# Substitutions in a nanobody designed against CutA

The target is the divalent-cation tolerance protein CutA from unclassified Candidatus Aminicenantes.

Target sequence: MTQSNRSPLKTSFSLVLTTVPDQATGESLAHLLLEKRAAACVTIIGGGESFFWWEGKVQKEKELVILIKTKKDNFNQLVELISRHHPYEVPEIIALPIEAGFQPYLEWIKNETSLLNE

Starting nanobody, numbered sequentially along the chain: QVQLQESGGGLVQPGGSLRLSCAASGFTVSTYTMGWFRQAPGKEREFVAASSALVGKTNYADSVKGRFTISTDNAKNTVYLQMNSLNSGDTAVYYCAAHRIGRKWGREPEDWSYWGQGTQVTVSS

Computed backbone of the complex, before any changes:
């Protein structure tokens, strides 16, 4: 019986997703997360449409997708900051592990999220 | 059968305070977004405040921030609106309302599935 390997290697970094209703909200959130050193980079992607059930109907909403590059350990801080400042009642806040990355970029994420929490 | 019953309206002087209550039956307030709207004579029904007890969040119209507080008592299945520093612009029929907890706050009346019959608040000297 051979010892099974773990799942693919994962870094100490995460890509966190949220969505926002407009550009101004996305920029406000991006500034907040960077100022708190909760994220190293926040990317805003336009042209999103979300479909979901609510109040007995399928809803369709235009949104922008927010990609947040950060340390895994920052997730709870992100949830607190985003949920408190997000205009939605239950915003999407989900994390994907970064499986691998260009090492200088990963080091940069670490450095930008390890500064004093001012 | 879902029912929302407001109470606590009345006549009050400017600067005064009033607490509205909304007793709910047919569903549990902790699983819905509970809110208050108001309608002044000749105006459209407007959003005042909302509370999502499950999520632990509240949302207020700008015109009432700092003066009004929404809260819930899950044991009594009741929602409250504490109104302080009332002025003549707060005169309206106040309606309790509910919608399912969702991604966005309901802001427009059509976003809300359940409504009370309203209670009159009149601010006059």
């Amino acid at each position: 019986m051979t010892q099974s390997n773990r799942s693919p290697l994962k870094t100490s970094f995460s890509l966190v997703l949220t969505t926002v209703p407009d550009q101004a909200t996305g920029e406000s959130l991006a500034h907040l997360l960077l100022e708190k050193r909760a994220a190293a980079c926040v990317t805003i992607i336009g042209g999103g449409e979300s479909f979901f059930w609510w109040e007995g109907k399928v809803q369709k909403e235009k949104e922008l997708v927010i990609l947040i590059k950060t340390k895994k350990d920052n997730f709870n801080q992100l949830v607190e900051l985003i949920s408190r400042h997000h205009p939605y009642e239950v915003p999407e806040i989900i994390a994907l592990p970064i499986e691998a990355g260009f090492q200088p970029y990963l080091e940069w994420i670490k450095n930008e999220t390890s500064l004093l929490n001012e | 059968q879902v029912q929302l019953q407001e109470s606590g309206g009345g006549l009050v002087q400017p600067g005064g305070s009033l607490r509205l209550s909304c007793a709910a039956s047919g569903f549990t307030v902790s699983t819905y977004t509970m809110g208050w709207f108001r309608q002044a004579p000749g105006k459209e029904r407007e959003f005042v405040a909302a509370s999502s007890a499950l999520v632990g969040k509240t949302n207020y119209a700008d015109s009432v921030k700092g003066r009004f507080t929404i809260s819930t008592d899950n044991a009594k299945n009741t929602v409250y609106l504490q109104m302080n520093s009332l002025n003549s612009g707060d005169t309206a029929v106040y309606y309790c309302a509910a919608h399912r907890i969702g991604r966005k706050w309901g802001r427009e009346p059509e976003d809300w599935s359940y409504w009370g019959q309203g209670t009159q608040v009149t601010v006059s000297s």

All structures here are computer models, and the effects on binding are predicted from their interfaces rather than measured.

## Design 1: G102L

With G102L in CDR3, predicted affinity falls. The nanobody's Gly102 uses its backbone to hydrogen-bond with the target's Glu89 and the main chain of its Val90. The leucine variant has no reliable modelled pose, but a plausible explanation is that such a close backbone approach leaves little room for a side chain. Glycine stays.

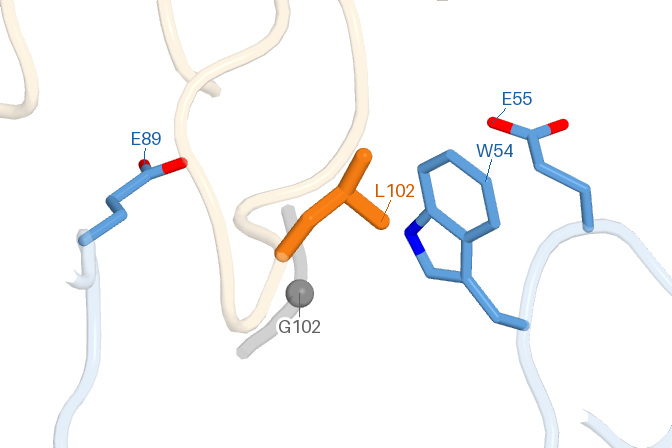
G102L near the target's Trp54, Glu55 and Glu89, with the old residue in gray, the new one in orange and target residues in blue. Only one of the repeated predictions is pictured each time, with dashes for its possible hydrogen bonds; some don't hold up in repeat predictions, and the text doesn't count them.

## Design 2: R103T

R103T, next along CDR3, has a negative predicted effect. Arg103 lies against the target's Phe52, forms a salt bridge with its Glu63, and pairs backbone to backbone with its Glu89 and Val90. The variant cannot be placed with confidence. Threonine is short and neutral, so it probably cannot replace the long reach to Glu63.

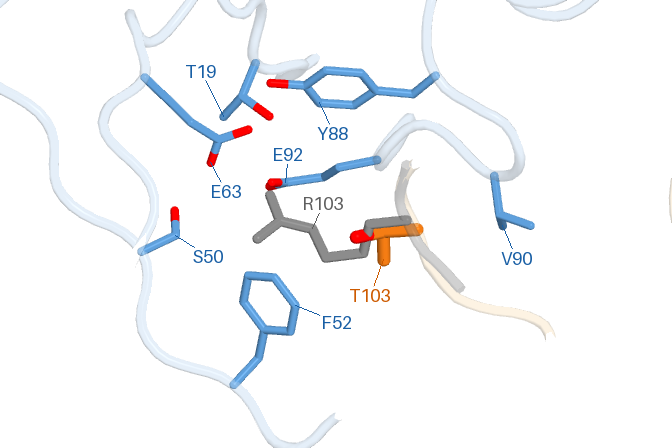
R103T with the target's Phe52, Glu63, Tyr88 and Val90.

## Design 3: S52A

Computed binding goes down with S52A in CDR2. The nanobody's Ser52 sits against the target's Glu89 and hydrogen-bonds to it. Alanine removes only the hydroxyl, which suggests that this polar contact matters, although the variant's pose is too uncertain to confirm it.

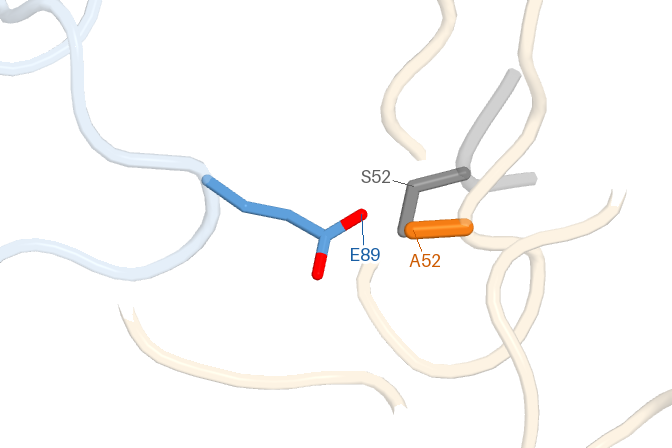
S52A beside the target's Glu89.

## Design 4: G102Y/D111N/S113I

This design combines G102Y/D111N/S113I in CDR3, and predicted affinity falls. In the parent sequence, Gly102 bonds to the target's Glu89 and Val90, Asp111 rests on its Trp54, and Ser113 hydrogen-bonds to its Glu55. No dependable pose emerges. Bulk at 102 is a suspect after Design 1, but the other substitutions remove a charge and a hydroxyl, and their effects cannot be separated.

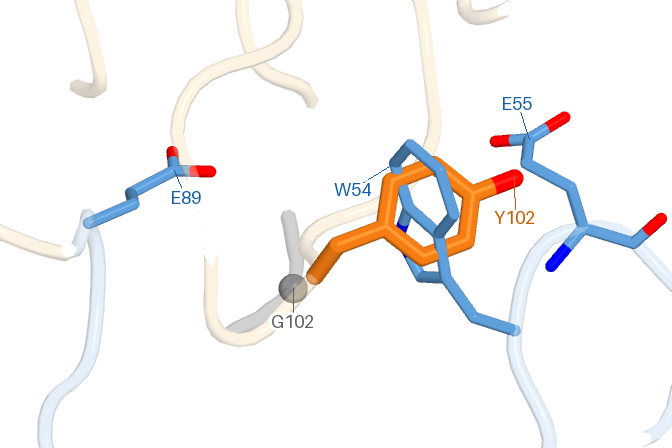
G102Y, with the variant laid onto the earlier design's pose, near the target's Trp54, Glu55 and Glu89.

## Design 5: S52T

For S52T in CDR2, the predicted effect is negative. Threonine keeps a hydroxyl that could in principle bond to the target's Glu89 as serine does, yet the model finds no convincing arrangement. The extra methyl group may crowd the site or turn the hydroxyl away. Together with alanine, this suggests that both polarity and size count here.

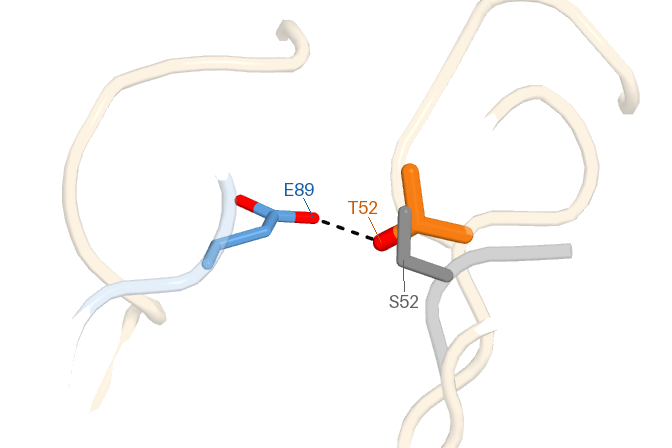
S52T next to the target's Glu89.

## Design 6: I101W/R103H

I101W/R103H, both in CDR3, sends computed binding down. Ile101 leans on the target's Glu89, while Arg103 reaches its Phe52 and Glu63. Tryptophan is much bulkier than isoleucine, and histidine is shorter than arginine and mostly uncharged. Either could be responsible, and the new contacts cannot be determined.

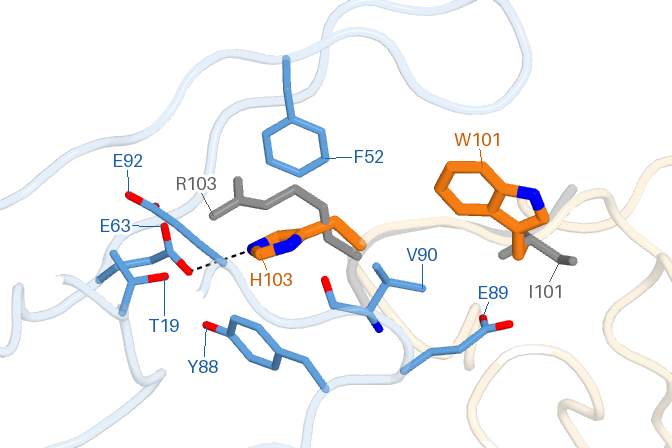
I101W/R103H among the target's Phe52, Glu63, Glu89 and Val90.

## Design 7: S52G/G102D

Pairing S52G in CDR2 with G102D in CDR3, the design falls in predicted affinity. Both original residues hydrogen-bond to the target's Glu89. Glycine gives up the serine hydroxyl, and aspartate would bring a negative charge close to that glutamate. Both are plausible costs, though neither is isolated and the pose is unresolved.

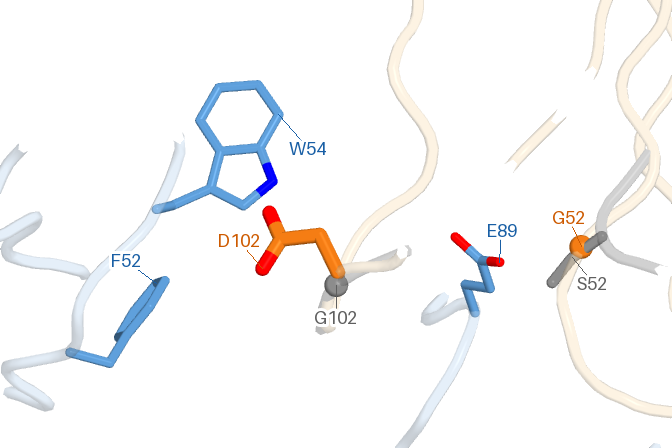
S52G/G102D with the target's Phe52, Trp54 and Glu89.

## Design 8: S52F/K104R

The predicted effect of S52F/K104R is negative. In CDR3, Lys104 lies along the target's Glu61 and Tyr88 and makes a salt bridge with Glu61. Arginine preserves that charge, whereas phenylalanine in CDR2 cannot reproduce serine's hydrogen bond to the target's Glu89. There is no trustworthy pose, and since other substitutions of Ser52 are costly alone, this says little about arginine at 104.

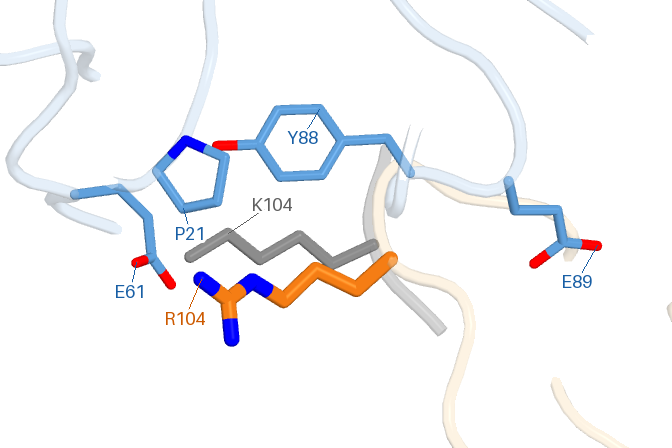
K104R near the target's Glu61, Tyr88 and Glu89.

## Design 9: K57I

With K57I in CDR2, computed binding goes down. Lys57 hydrogen-bonds to the target's backbone at Ser83, in a helix, and Tyr88, in the following loop. Lysine's amino group suits backbone carbonyls, and isoleucine has no side-chain donor to offer them. That likely explains the loss, though the variant's placement is uncertain. The parent sequence is still the starting nanobody.

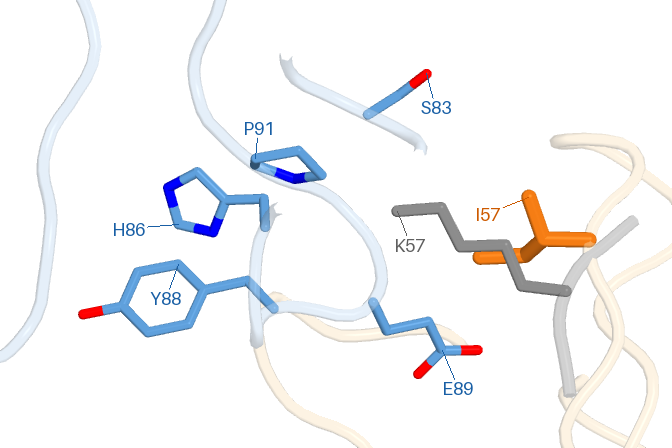
K57I with the target's Ser83, His86 and Tyr88.

## Design 10: H99K

With H99K in CDR3, predicted affinity rises. His99 rests against the target's Trp54, whereas Lys99 forms a salt bridge with its Glu89. The nanobody's neighboring Arg100 loses its backbone hydrogen bonds to the target's Trp54 and Glu55, along with its packing against Glu55. The new charge pair appears to outweigh those losses, and H99K enters the parent sequence.

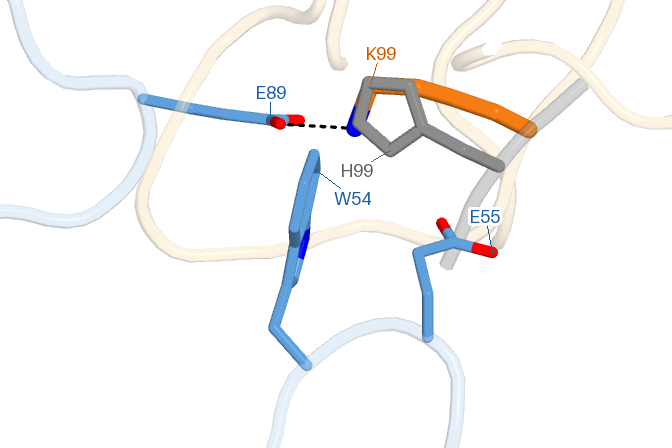
H99K with the target's Trp54, Glu55 and Glu89.

## Design 11: I101L

I101L in CDR3 leaves computed binding essentially unchanged. In the current parent sequence, Ile101 only grazes the target's Glu89 and Val90, while leucine settles against both. The closer fit brings no clear predicted benefit, so isoleucine is retained.

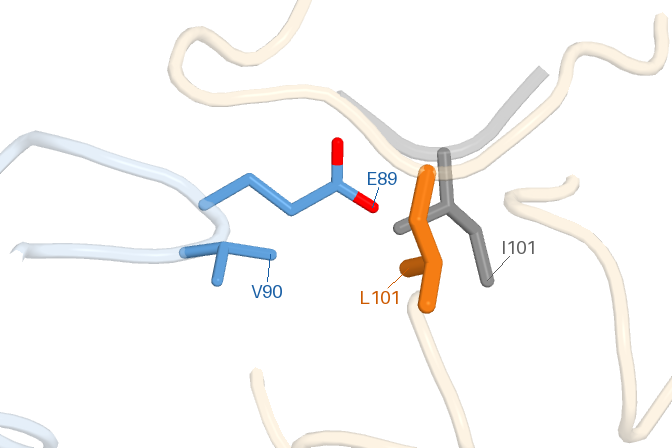
I101L beside the target's Glu89 and Val90.

## Design 12: K99F

K99F in CDR3 makes predicted affinity fall sharply. Phenylalanine cannot form Lys99's salt bridge with the target's Glu89, and the complex no longer has a well-defined pose. The original histidine also lacked that bridge, so the larger, wholly nonpolar ring may carry an additional cost. Lysine stays.

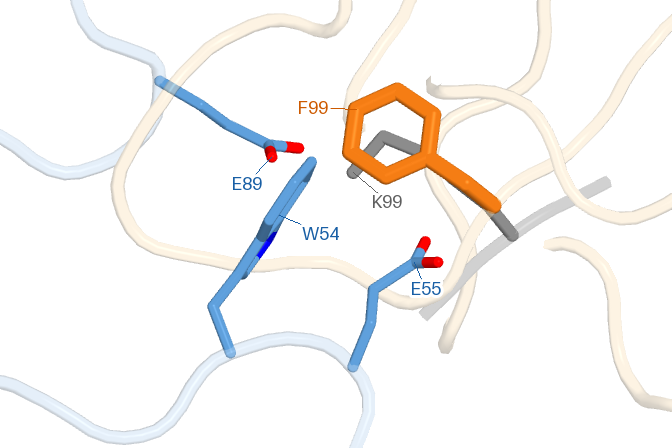
K99F near the target's Trp54, Glu55 and Glu89.

## Design 13: G106Y

The predicted effect of G106Y in CDR3 is positive. Gly106 has no lasting contact with the target, but tyrosine lies against the target's Trp54. The nanobody's Lys99 now also touches that tryptophan, and its Asp111 gains a hydrogen bond to it. The added ring probably helps the loop enclose a broad aromatic surface. G106Y is carried forward.

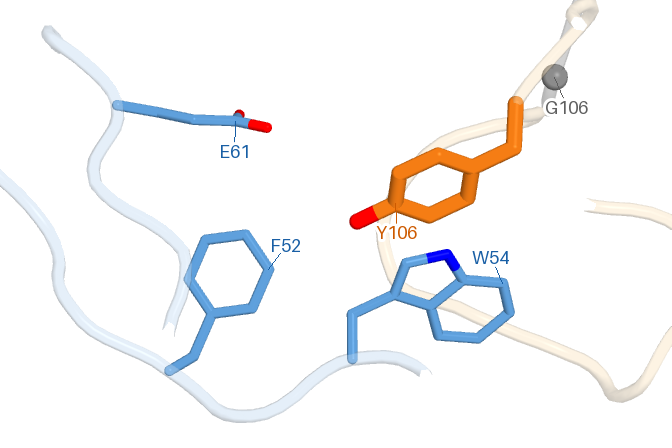
G106Y with the target's Phe52, Trp54 and Glu61.

## Design 14: L54S/R103K

Computed binding goes up with L54S/R103K. In CDR3, Lys103 keeps arginine's interactions with the target's Phe52, Glu63, Glu89 and Val90, and adds contact with its Tyr88. Unlike threonine or histidine, lysine preserves a long, positive side chain. The nanobody's position 54, in CDR2, makes no consistent target contact as leucine or serine. The contacts point toward Lys103, but neither substitution is tested alone. Both join the parent sequence.

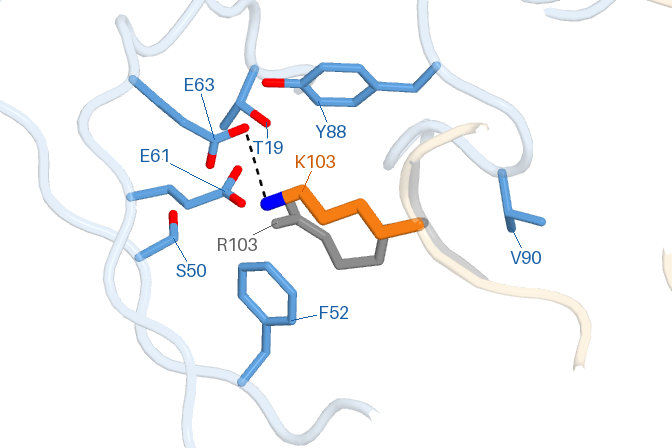
R103K among the target's Phe52, Glu63, Tyr88 and Val90.

## Design 15: T33S/K99R/I101L

When T33S/K99R/I101L is introduced, predicted affinity rises. In CDR1, Ser33 keeps threonine's hydrogen bond to the target's Glu89 but loses the packing against it. In CDR3, Arg99 retains lysine's contact with the target's Trp54 and salt bridge to its Glu89. Leu101 fits against the target's Glu89 and Val90, which isoleucine only brushes.

I101L alone made no clear difference in Design 11, and the contacts do not reveal where this gain comes from. All three substitutions are carried forward.

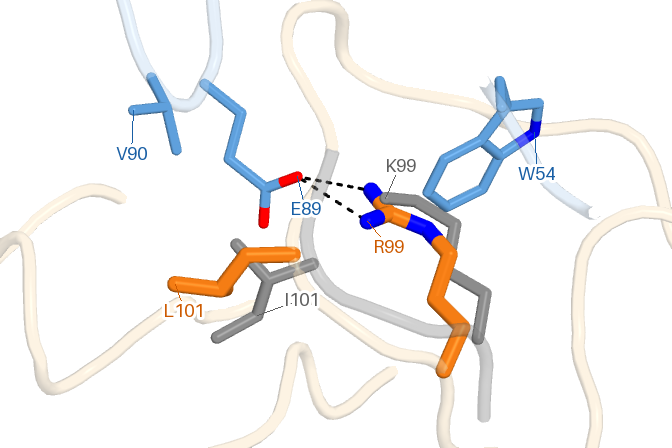
K99R and I101L with the target's Trp54, Glu89 and Val90.

## Design 16: W105K

W105K in CDR3 has a strongly negative predicted effect. Trp105 covers the target's Tyr88 and Glu89, whereas lysine touches Tyr88 and Pro21 and leaves Glu89. The nanobody's Ser52 also loses its packing against that glutamate, and Lys57 trades hydrogen bonds to the target's backbone at Ser83 and His86 for bonding at Glu89.

Renewed contact between the nanobody's Arg100 and the target's Trp54 does not compensate. The broad ring of Trp105 seems to brace the surrounding interface in a way a flexible chain cannot, and it is kept.

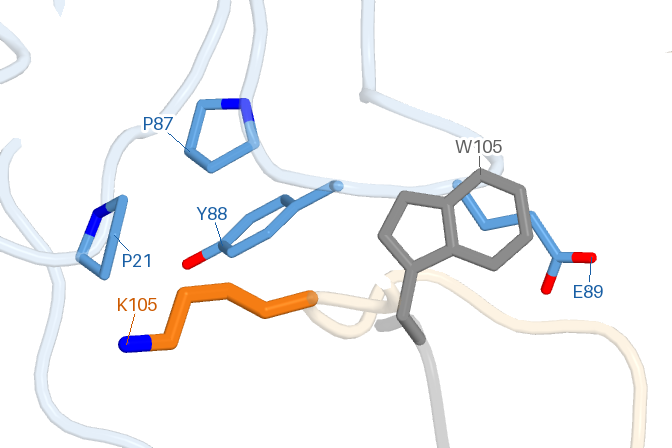
W105K near the target's Pro21, Tyr88 and Glu89.

## Design 17: S33T/K103R/Y106S

With S33T/K103R/Y106S, computed binding goes down steeply. Thr33 in CDR1 regains packing against the target's Glu89. In CDR3, Arg103 keeps the salt bridge to the target's Glu63 but loses contact with its Tyr88, and Ser106 gives up tyrosine's contact with its Trp54. Losing that ring probably contributes, given Design 13, but the two reversions may share the cost. None is retained.

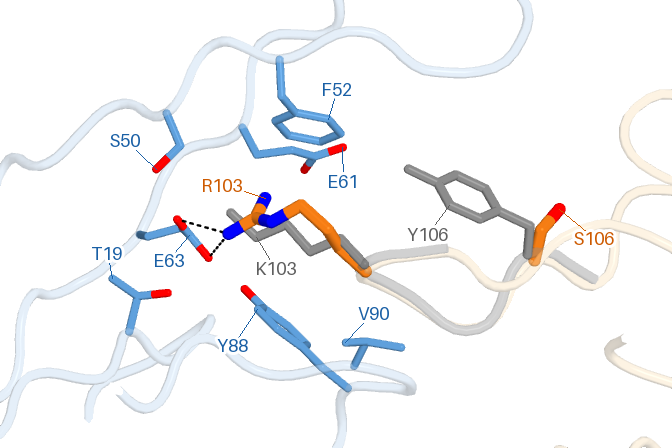
K103R and Y106S with the target's Phe52, Glu61, Glu63 and Tyr88.

## Design 18: S52Y

For S52Y in CDR2, predicted affinity falls. Tyrosine still touches the target's Glu89 but lacks serine's hydrogen bond to it, and the nanobody's Leu101 loses contact with the target's Val90. The large ring likely holds its hydroxyl in the wrong place and disturbs nearby packing. Serine stays.

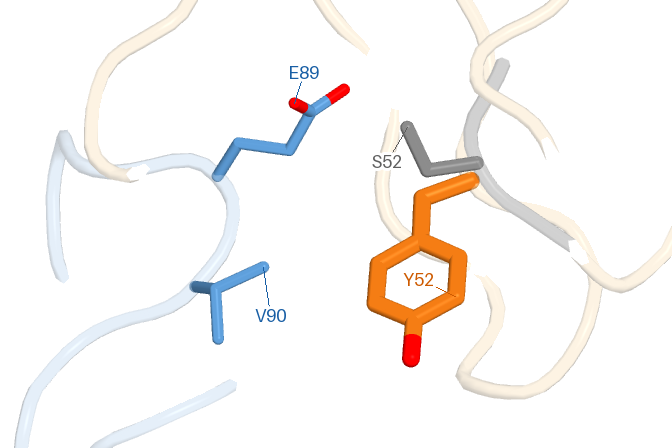
S52Y beside the target's Glu89 and Val90.

## The resulting nanobody

The best sequence is Design 15, which carries T33S/L54S/H99R/I101L/R103K/G106Y relative to the start. Its predicted affinity is much higher than the starting nanobody's, and its interface is modelled with confidence.

Final sequence: QVQLQESGGGLVQPGGSLRLSCAASGFTVSTYSMGWFRQAPGKEREFVAASSASVGKTNYADSVKGRFTISTDNAKNTVYLQMNSLNSGDTAVYYCAARRLGKKWYREPEDWSYWGQGTQVTVSS

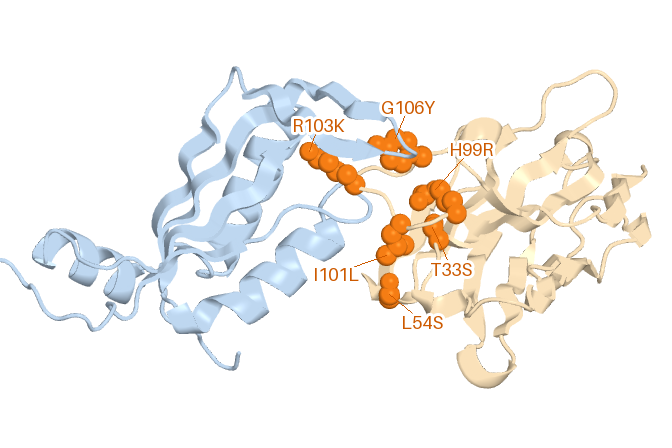
The whole final complex, with the target in pale blue, the nanobody in pale orange and the side chains that differ from the start as orange spheres.

## What this target wants from a binder

The predictions favor a binder that surrounds the target's loop residue Glu89. Small hydroxyl side chains at nanobody positions 33 and 52 hydrogen-bond to it, and lysine or arginine at 99 supplies a salt bridge. Position 52 is especially particular, since every design that replaces its serine fares worse. Glycine at 102 lets the CDR3 backbone bond closely to the target's Glu89 and Val90, while 101 accommodates leucine or isoleucine.

Long, positive side chains suit the neighboring sites. The nanobody's Lys103 and Lys104 pair with Glu63 and Glu61 on a target strand while lying against the target's Tyr88, and Lys57 bonds to the target's backbone at Ser83, His86 and Tyr88. Aromatic rings are favored at 105, where tryptophan covers the target's Tyr88 and Glu89, and at 106, where tyrosine meets its Trp54.

The predictions argue against adding a side chain at 102, replacing serine at 52, putting hydrophobic residues at 57 or 99, using a short neutral residue at 103, or giving up the rings at 105 and 106.